A nanobody against a Eubacterium PadR family regulator

The surface covered by this nanobody, on a PadR family transcriptional regulator from Eubacterium, consisted of exposed beta strands and the edge of a neighboring helix. It offered aromatic and aliphatic side chains to rest against, open backbone for hydrogen bonding, and several glutamates.

Target sequence: MASKNYFLNGVAELLILSILKNQDTYIYDIKKTISELTNDILPMSQNTIYAAAYKLENEEKISEYSKLVGRKRTRIYYHIEEPGLAYLEKLTSDYQMVTTNVCKILDYLSSNREENADE

Starting nanobody: EVQLVESGGGLVQPGGSLRLSCAASGFDIDEYNMSWVRQAPGKGLEWIGRIGLKGRTKYNPSLKSLVTISRDNSKNTLYLQMNSLRAEDTATYYCARRIGPGPFDLDIWGQGTTVTVSS

Backbone model:
């Protein structure tokens, strides 16, 4: 498993909720949106998106509904609910806090290691 | 053609219970979120609740203790169980097919069935 996929699995809910905050949409469009916005650098699998969406729906943070596409075909759309908006706020804050502080640790350790190597 | 037909309305005494039925034809009821809506005489529409693709229900908070939505996929039929009925529950009750995130994003409606709660 590529290391990018490991990190993507950790932020799947954040990305899904962020996309749904912008507009209701369906699983494949979420996959396509992530791929297009990152120029295919961060390709999230459809299975990862399904698993995260399933969990979010069970927790009532998003809801699903059928939308008619064409004459008789349906597609399942997702909508972010109020609990989902609240959770998205928390996830966004936690992500920024975690990433900022991980960077502080890595920078400190890199600087400290460089000083020791010069000695 | 696509059709919804409600039945089971009538006169009921205060404190009584009633189960309304909604028979669907021309589509499979388990492919859409299905909703119940009511309209009291001289009033606007009031959303009662919905049942989702996986059977999860969501209710208008003001009615949540009084109503239960269920379905029988083998009979292609939606149900609304109402308990502890009051005069204020007098209304025409509609089942409808949900096609969007809002409580009134409904494309197919039944003709309605009238419930009168009176001493």
């Amino acid at each position: 498993m590529a290391s990018k996929n490991y990190f993507l699995n950790g932020v799947a809910e954040l990305l899904i909720l962020s996309i749904l905050k912008n507009q209701d949409t369906y699983i494949y469009d979420i996959k396509k949106t992530i791929s297009e916005l990152t120029n295919d650098i961060l390709p999230m699998s459809q299975n990862t998106i399904y698993a995260a969406a399933y969990k979010l729906e069970n927790e009532e943070k998003i809801s699903e509904y059928s939308k008619l596409v064409g004459r008789k075909r349906t597609r399942i759309y997702y909508h972010i609910e109020e609990p989902g908006l609240a959770y998205l706020e928390k996830l966004t804050s936690d992500y920024q806090m975690v990433t900022t502080n991980v960077c502080k640790i890595l920078d400190y350790l890199s600087s400290n290691r460089e000083e020791n190597a010069d000695e | 053609e696509v059709q919804l037909v409600e039945s089971g309305g009538g006169l009921v005494q205060p404190g009584g219970s009633l189960r309304l039925s909604c028979a669907a034809s021309g589509f499979d009821i388990d492919e859409y979120n299905m909703s119940w809506v009511r309209q009291a005489p001289g009033k606007g529409l009031e959303w009662i609740g919905r049942i989702g693709l996986k059977g999860r229900t969501k209710y208008n908070p003001s009615l949540k203790s009084l109503v239960t939505i269920s379905r029988d996929n083998s009979k292609n039929t939606l149900y609304l169980q109402m308990n502890s009925l009051r005069a204020e529950d007098t209304a025409t009750y509609y089942c409808a097919r949900r096609i969007g995130p809002g409580p009134f994003d409904l494309d197919i409606w039944g003709q309605g069935t009238t419930v009168t709660v009176s001493s």

Residues are numbered sequentially along each chain, without an antibody numbering scheme. Every complex described here was predicted, and every outcome was computed from the modelled interface rather than measured.

At the start, CDR1 lay along the strands, with binder E31 making a backbone hydrogen bond to target S66. CDR2 reached toward the helix and its acidic surroundings, and CDR3 met target Y65 and H79. Each round edited the parent sequence, meaning the best design up to that point.

Round 1. Y32S, R50N and R56Q together underperformed in silico. Binder Y32 had rested on target S66 and T74, binder R56 had formed a salt bridge with target E57, and binder R50 had only grazed the surface. The variant could not be placed reliably. Losing a ring and two positive charges was a plausible cause, though their effects were not separable.

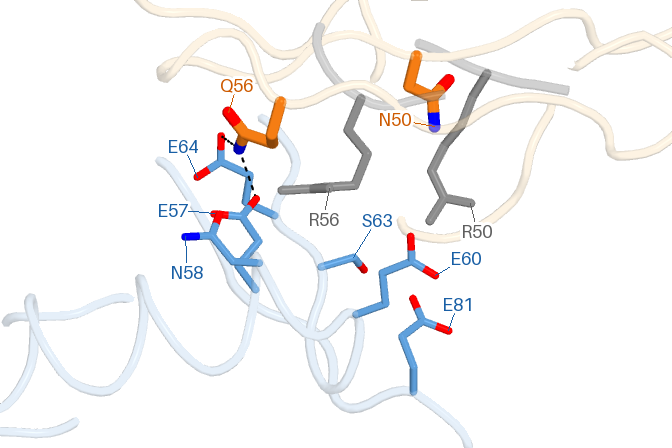
R56Q and R50N near target E57, N58, E60 and E81, with old side chains in gray, new ones in orange and target residues in blue. In every panel, a dashed line is a polar contact in that particular model; the text counts only contacts that most of the models share.

Round 2. The combination of N33M, R56E and G100F was computed to be unfavorable. Binder N33 had hydrogen-bonded to the backbone of target E64, and binder G100 had brushed target Y65. No dependable complex emerged. Reversing the charge of binder R56 beside target E57 and E60 may have caused repulsion, but either bulkier replacement could also have contributed.

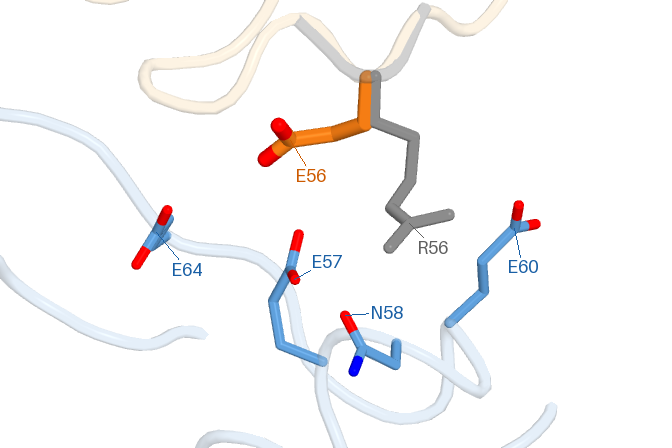
R56E, overlaid on the parent pose, with target E57, N58, E60 and E64.

Round 3. P101S made the nanobody less likely to bind, by the model. The proline had sat against target Y65 and H79, and with serine the docking became uncertain. Serine presumably supplied neither the nonpolar ring nor its restraint on the loop.

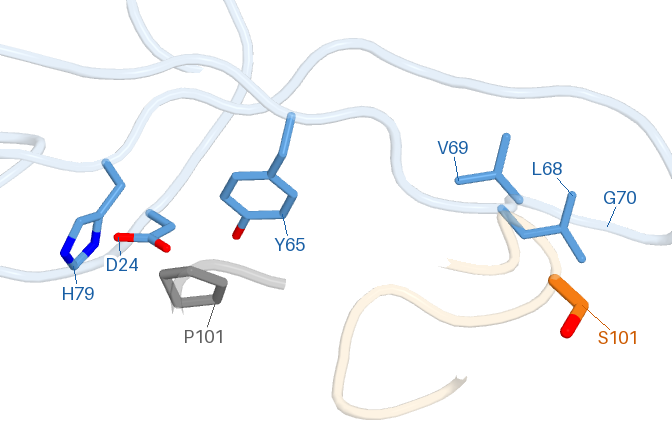
P101S on the parent pose, near target D24, Y65 and H79.

Round 4. I99G underperformed in silico. The isoleucine had only skimmed target Y65, S66 and K67, so direct contacts hardly explained why the variant lacked a convincing pose. Glycine may have loosened CDR3.

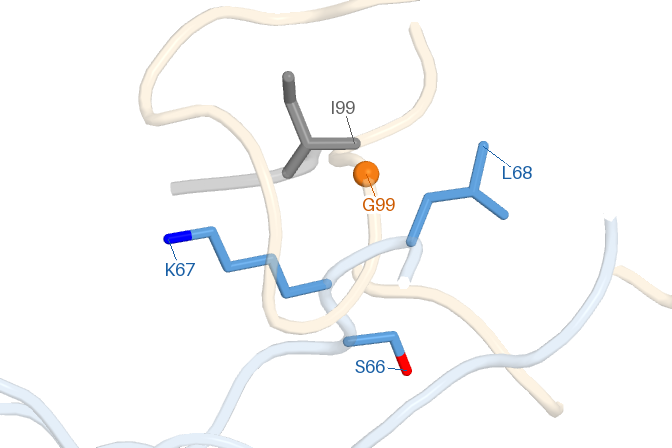
I99G on the parent pose, beside target S66, K67 and L68.

Round 5. With Y32S, K54Y and G100I, the model judged binding less likely. The edits removed the binder ring lying on target S66 and T74, took away the lysine paired with target E57 and E64, and added bulk near target Y65. No clear binding mode remained, and no single edit could be blamed.

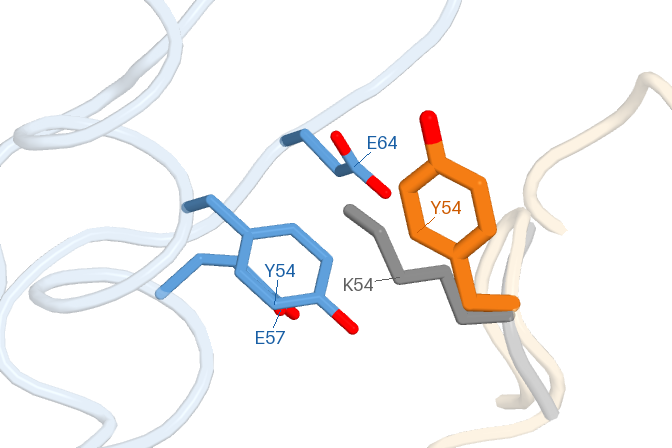
K54Y superimposed on the parent pose, with target Y54, E57 and E64.

Round 6. I99R was computed to be unfavorable. A long, charged side chain replaced one that had touched the strands only lightly, and the nanobody's position became doubtful. Nearby target K67 might have repelled it, although that would not account for the glycine result.

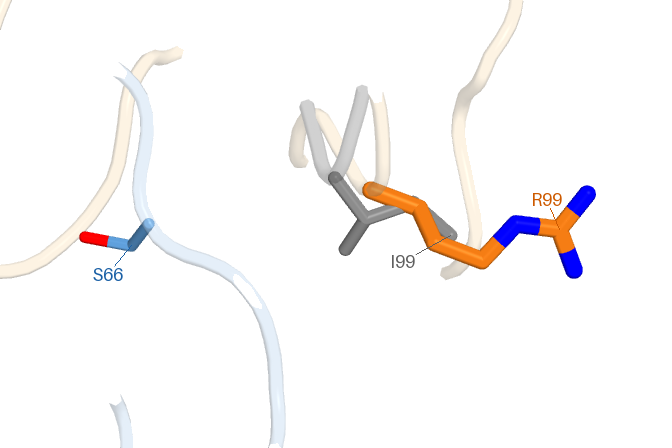
I99R on the parent pose, next to target S66.

Round 7. A variant carrying L53Y, G100N and P101Y underperformed in silico. Binder L53 had fitted against target E64 and I76, while binder G100 and P101 lay by target Y65. All three residues grew, so crowding was possible, but there was no trustworthy structure in which to check it.

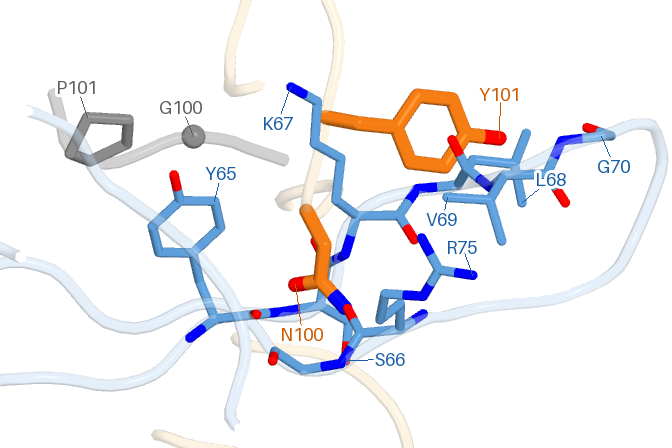
P101Y and G100N overlaid on the parent pose, near target Y65, S66, K67 and L68.

Round 8. Y32G lowered the modelled likelihood of binding. It deleted the side chain that had covered target S66 and T74, leaving the complex poorly defined. As a lone edit, it suggested that this position needed the ring's packing, a backbone less flexible than glycine's, or both.

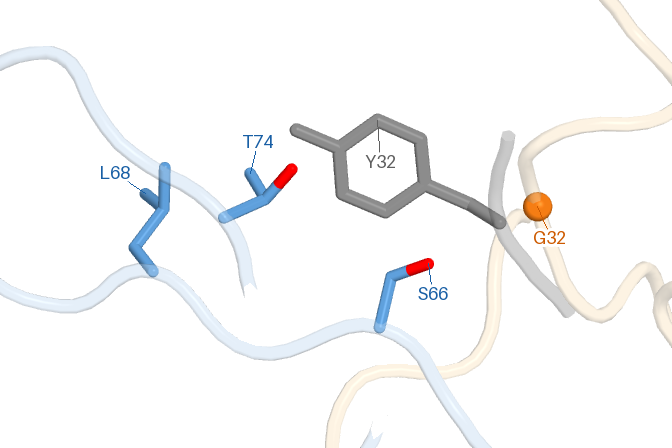
Y32G with target S66, L68 and T74.

Round 9. I99N came out as unfavorable in the calculation. Asparagine was close to isoleucine in size but polar, and the faint contacts with target Y65, S66 and K67 gave way to an unsettled pose. The isoleucine perhaps mattered mainly to the binder's own loop.

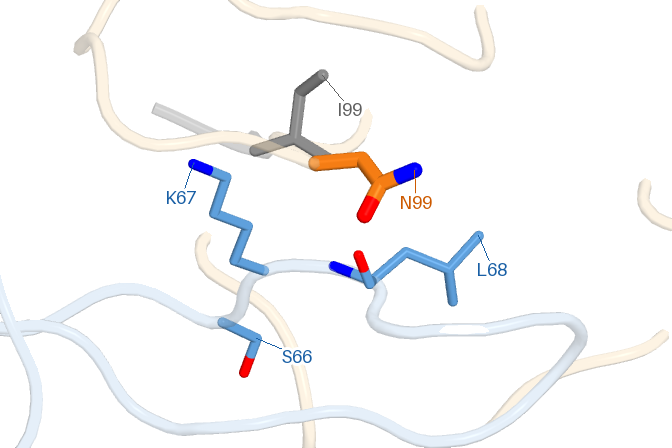
I99N on the parent pose, alongside target S66, K67 and L68.

Round 10. L53V underperformed in silico. Leucine had leaned on target E64 and I76, whereas the valine variant found no reliable placement. Being shorter and branched nearer the backbone, valine probably could not reach the same patch.

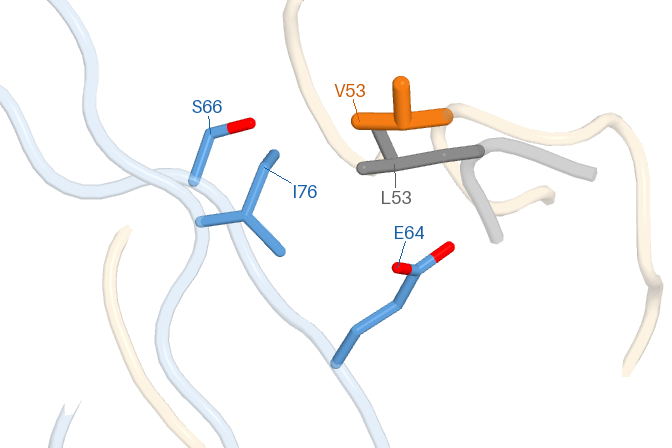
L53V with target E64, S66 and I76.

Round 11. I99L left the design less likely to bind, by the model. Even this isomer gave no secure docking, despite how little the isoleucine had touched the target. Hydrophobicity alone therefore seemed insufficient, and a role for isoleucine's particular shape in supporting CDR3 would fit all the replacements.

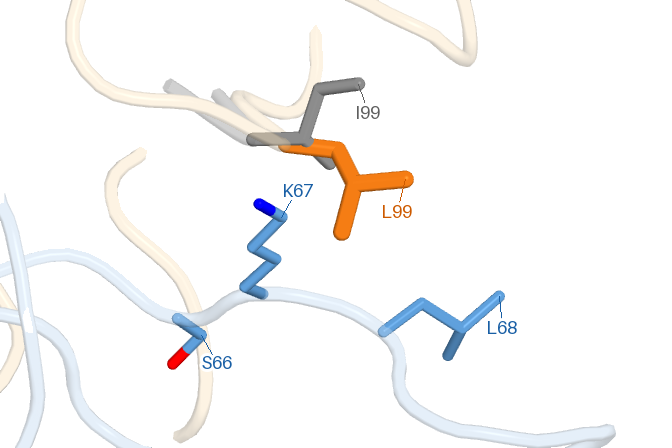
I99L superimposed on the parent pose, near target S66, K67 and L68.

Round 12. P101R was computed to be unfavorable. The compact ring against target Y65 and H79 became a flexible cation, and its new contacts could not be assigned with confidence. As with serine, the loss of proline's shape was a reasonable explanation.

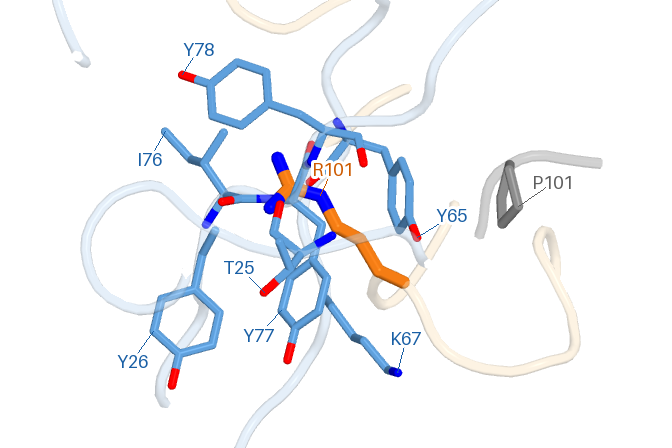
P101R on the parent pose, among target Y26, Y65, K67 and Y77.

Round 13. G100L underperformed in silico. Glycine had made only glancing contact with target Y65, and leucine yielded no well-defined interface. The loop may have had no room for a side chain, or needed backbone angles that glycine adopts most easily.

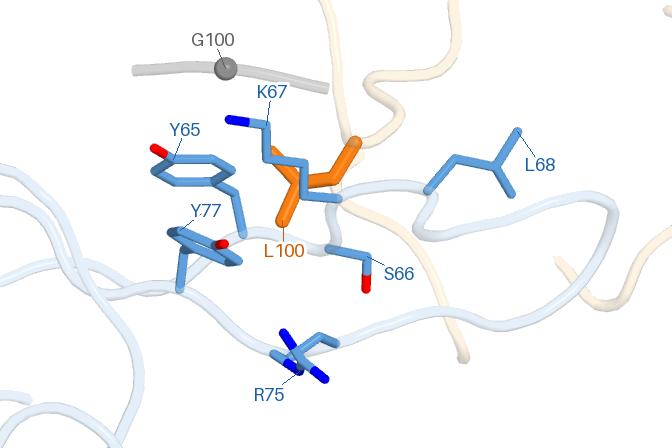
G100L overlaid on the parent pose, with target Y65, K67 and Y77.

Round 14. After K58E, binding was less likely according to the model. Binder K58 had held no persistent contact, so no broken interaction explained the uncertain pose that followed. Bringing another negative charge toward an acidic surface was one possible cause.

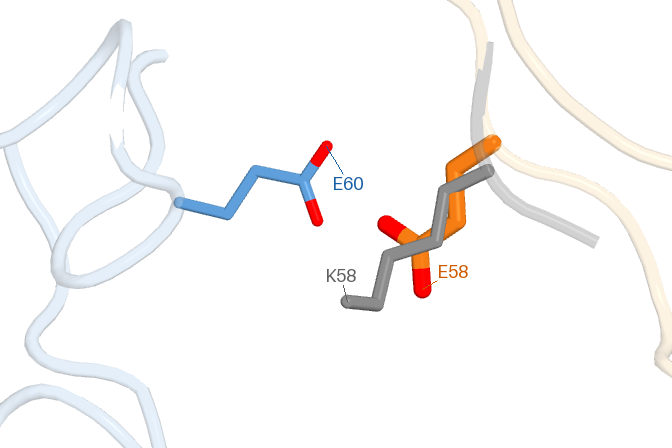
K58E with target E60.

Round 15. Y32F, G100V and P101L were jointly computed to be unfavorable. The first kept a ring where tyrosine had met target S66 and T74, while the others replaced the glycine and proline near target Y65. The prediction gave no firm arrangement. Earlier single edits cast suspicion on the CDR3 pair, but this round did not isolate them.

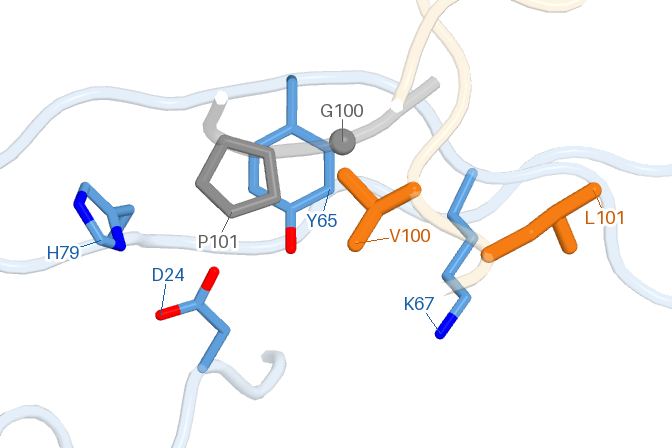
P101L and G100V on the parent pose, near target D24, Y65, K67 and H79.

Round 16. P101F underperformed in silico. Phenylalanine could in principle have stacked with target Y65 or H79, the proline's partners, but no credible complex formed, again suggesting a need for proline's geometry. The starting design remained the parent sequence.

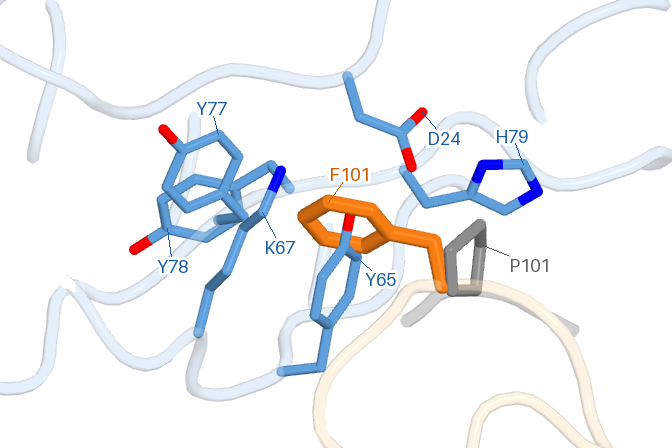
P101F superimposed on the parent pose, with target Y65, Y77 and H79.

Round 17. N33V outperformed the parent sequence in silico. Asparagine had hydrogen-bonded to the backbone of target E64 and touched target Y65; valine gave up the bond and kept the packing. A small nonpolar group probably suited the tyrosine ring better and cost less to desolvate than an amide. The edit was carried forward.

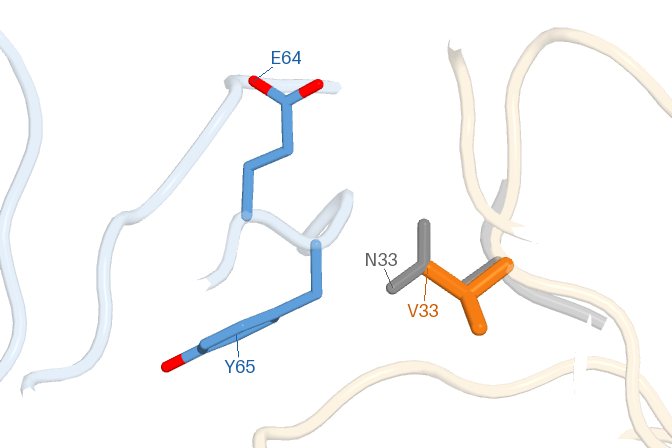
N33V with target E64 and Y65.

Round 18. Y32F, added to N33V, was computed to be favorable. Phenylalanine retained the contacts with target S66 and T74 and also reached target L68. Dropping the hydroxyl may have let the ring settle against that leucine. The same edit had belonged to an unfavorable set in round 15, a reminder that a group's result need not hold for each member. It joined the parent sequence.

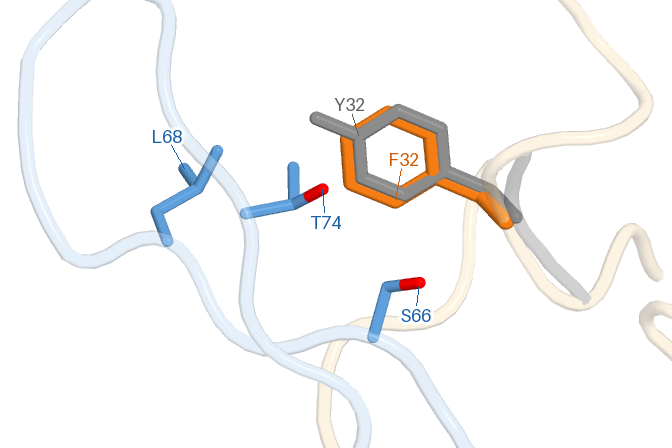
Y32F with target S66, L68 and T74.

Round 19. D28T, K54R and R98A together made the nanobody far more likely to bind, by the model. In the parent sequence, binder K54 had rested on target Y54 and by now paired only with target E64. Arginine kept both interactions and added packing and a salt bridge with target E57, plausibly because its broad guanidinium group could span two carboxylates. Binder position 28 had no stable target contact before or after, and position 98 only brushed target S66 in either form. Elsewhere, binder R50 and K58 gained salt bridges to target E81, and binder R56 gained a hydrogen bond to the backbone of target E57. K54R offered the most direct explanation, but the other edits might have repositioned the loops, so the credit belonged to the set. All three were kept.

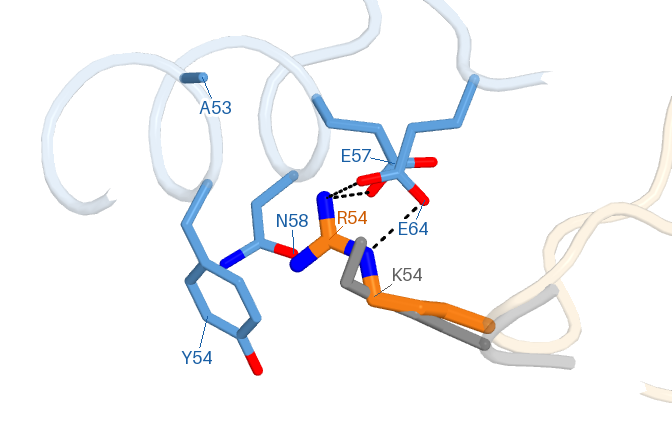
K54R with target A53, Y54, E57, N58 and E64.

The best design overall came from round 19. It carried D28T, Y32F, N33V, K54R and R98A, had a confidently predicted interface, and outperformed the start in silico by a wide margin.

Final nanobody: EVQLVESGGGLVQPGGSLRLSCAASGFTIDEFVMSWVRQAPGKGLEWIGRIGLRGRTKYNPSLKSLVTISRDNSKNTLYLQMNSLRAEDTATYYCARAIGPGPFDLDIWGQGTTVTVSS

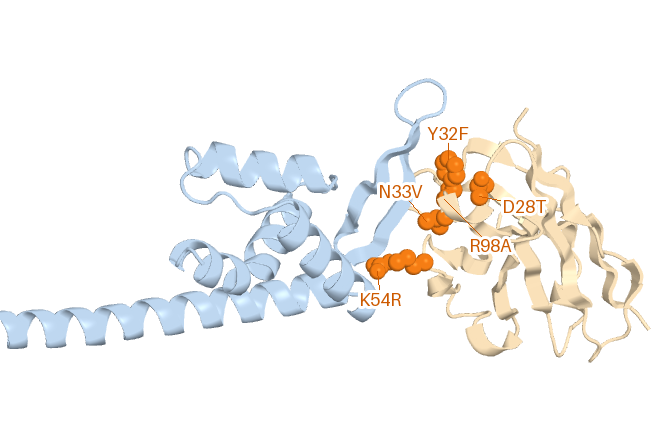
The whole final complex, with the target in pale blue, the binder in pale orange and side chains that differ from the start as orange spheres.

Against this target, the predictions favored close nonpolar packing on the strands and positive charge facing the glutamates. The packing came from binder F32 on target S66, L68 and T74, binder V33 on target Y65, binder L53 on target E64 and I76, and binder P101 on target Y65 and H79. Binder E31 added its backbone hydrogen bond to target S66. The charge pairs joined binder R54 to target E57 and E64, binder R56 to target E57 and E60, and binder R50 and K58 to target E81.

The predictions also favored keeping binder I99, G100 and P101 intact, probably for the shape they gave CDR3, even though the first two scarcely met the target. The binder changes to avoid were replacing any of those three, stripping the ring from position 32, shortening L53, and putting acidic side chains on the basic face of CDR2.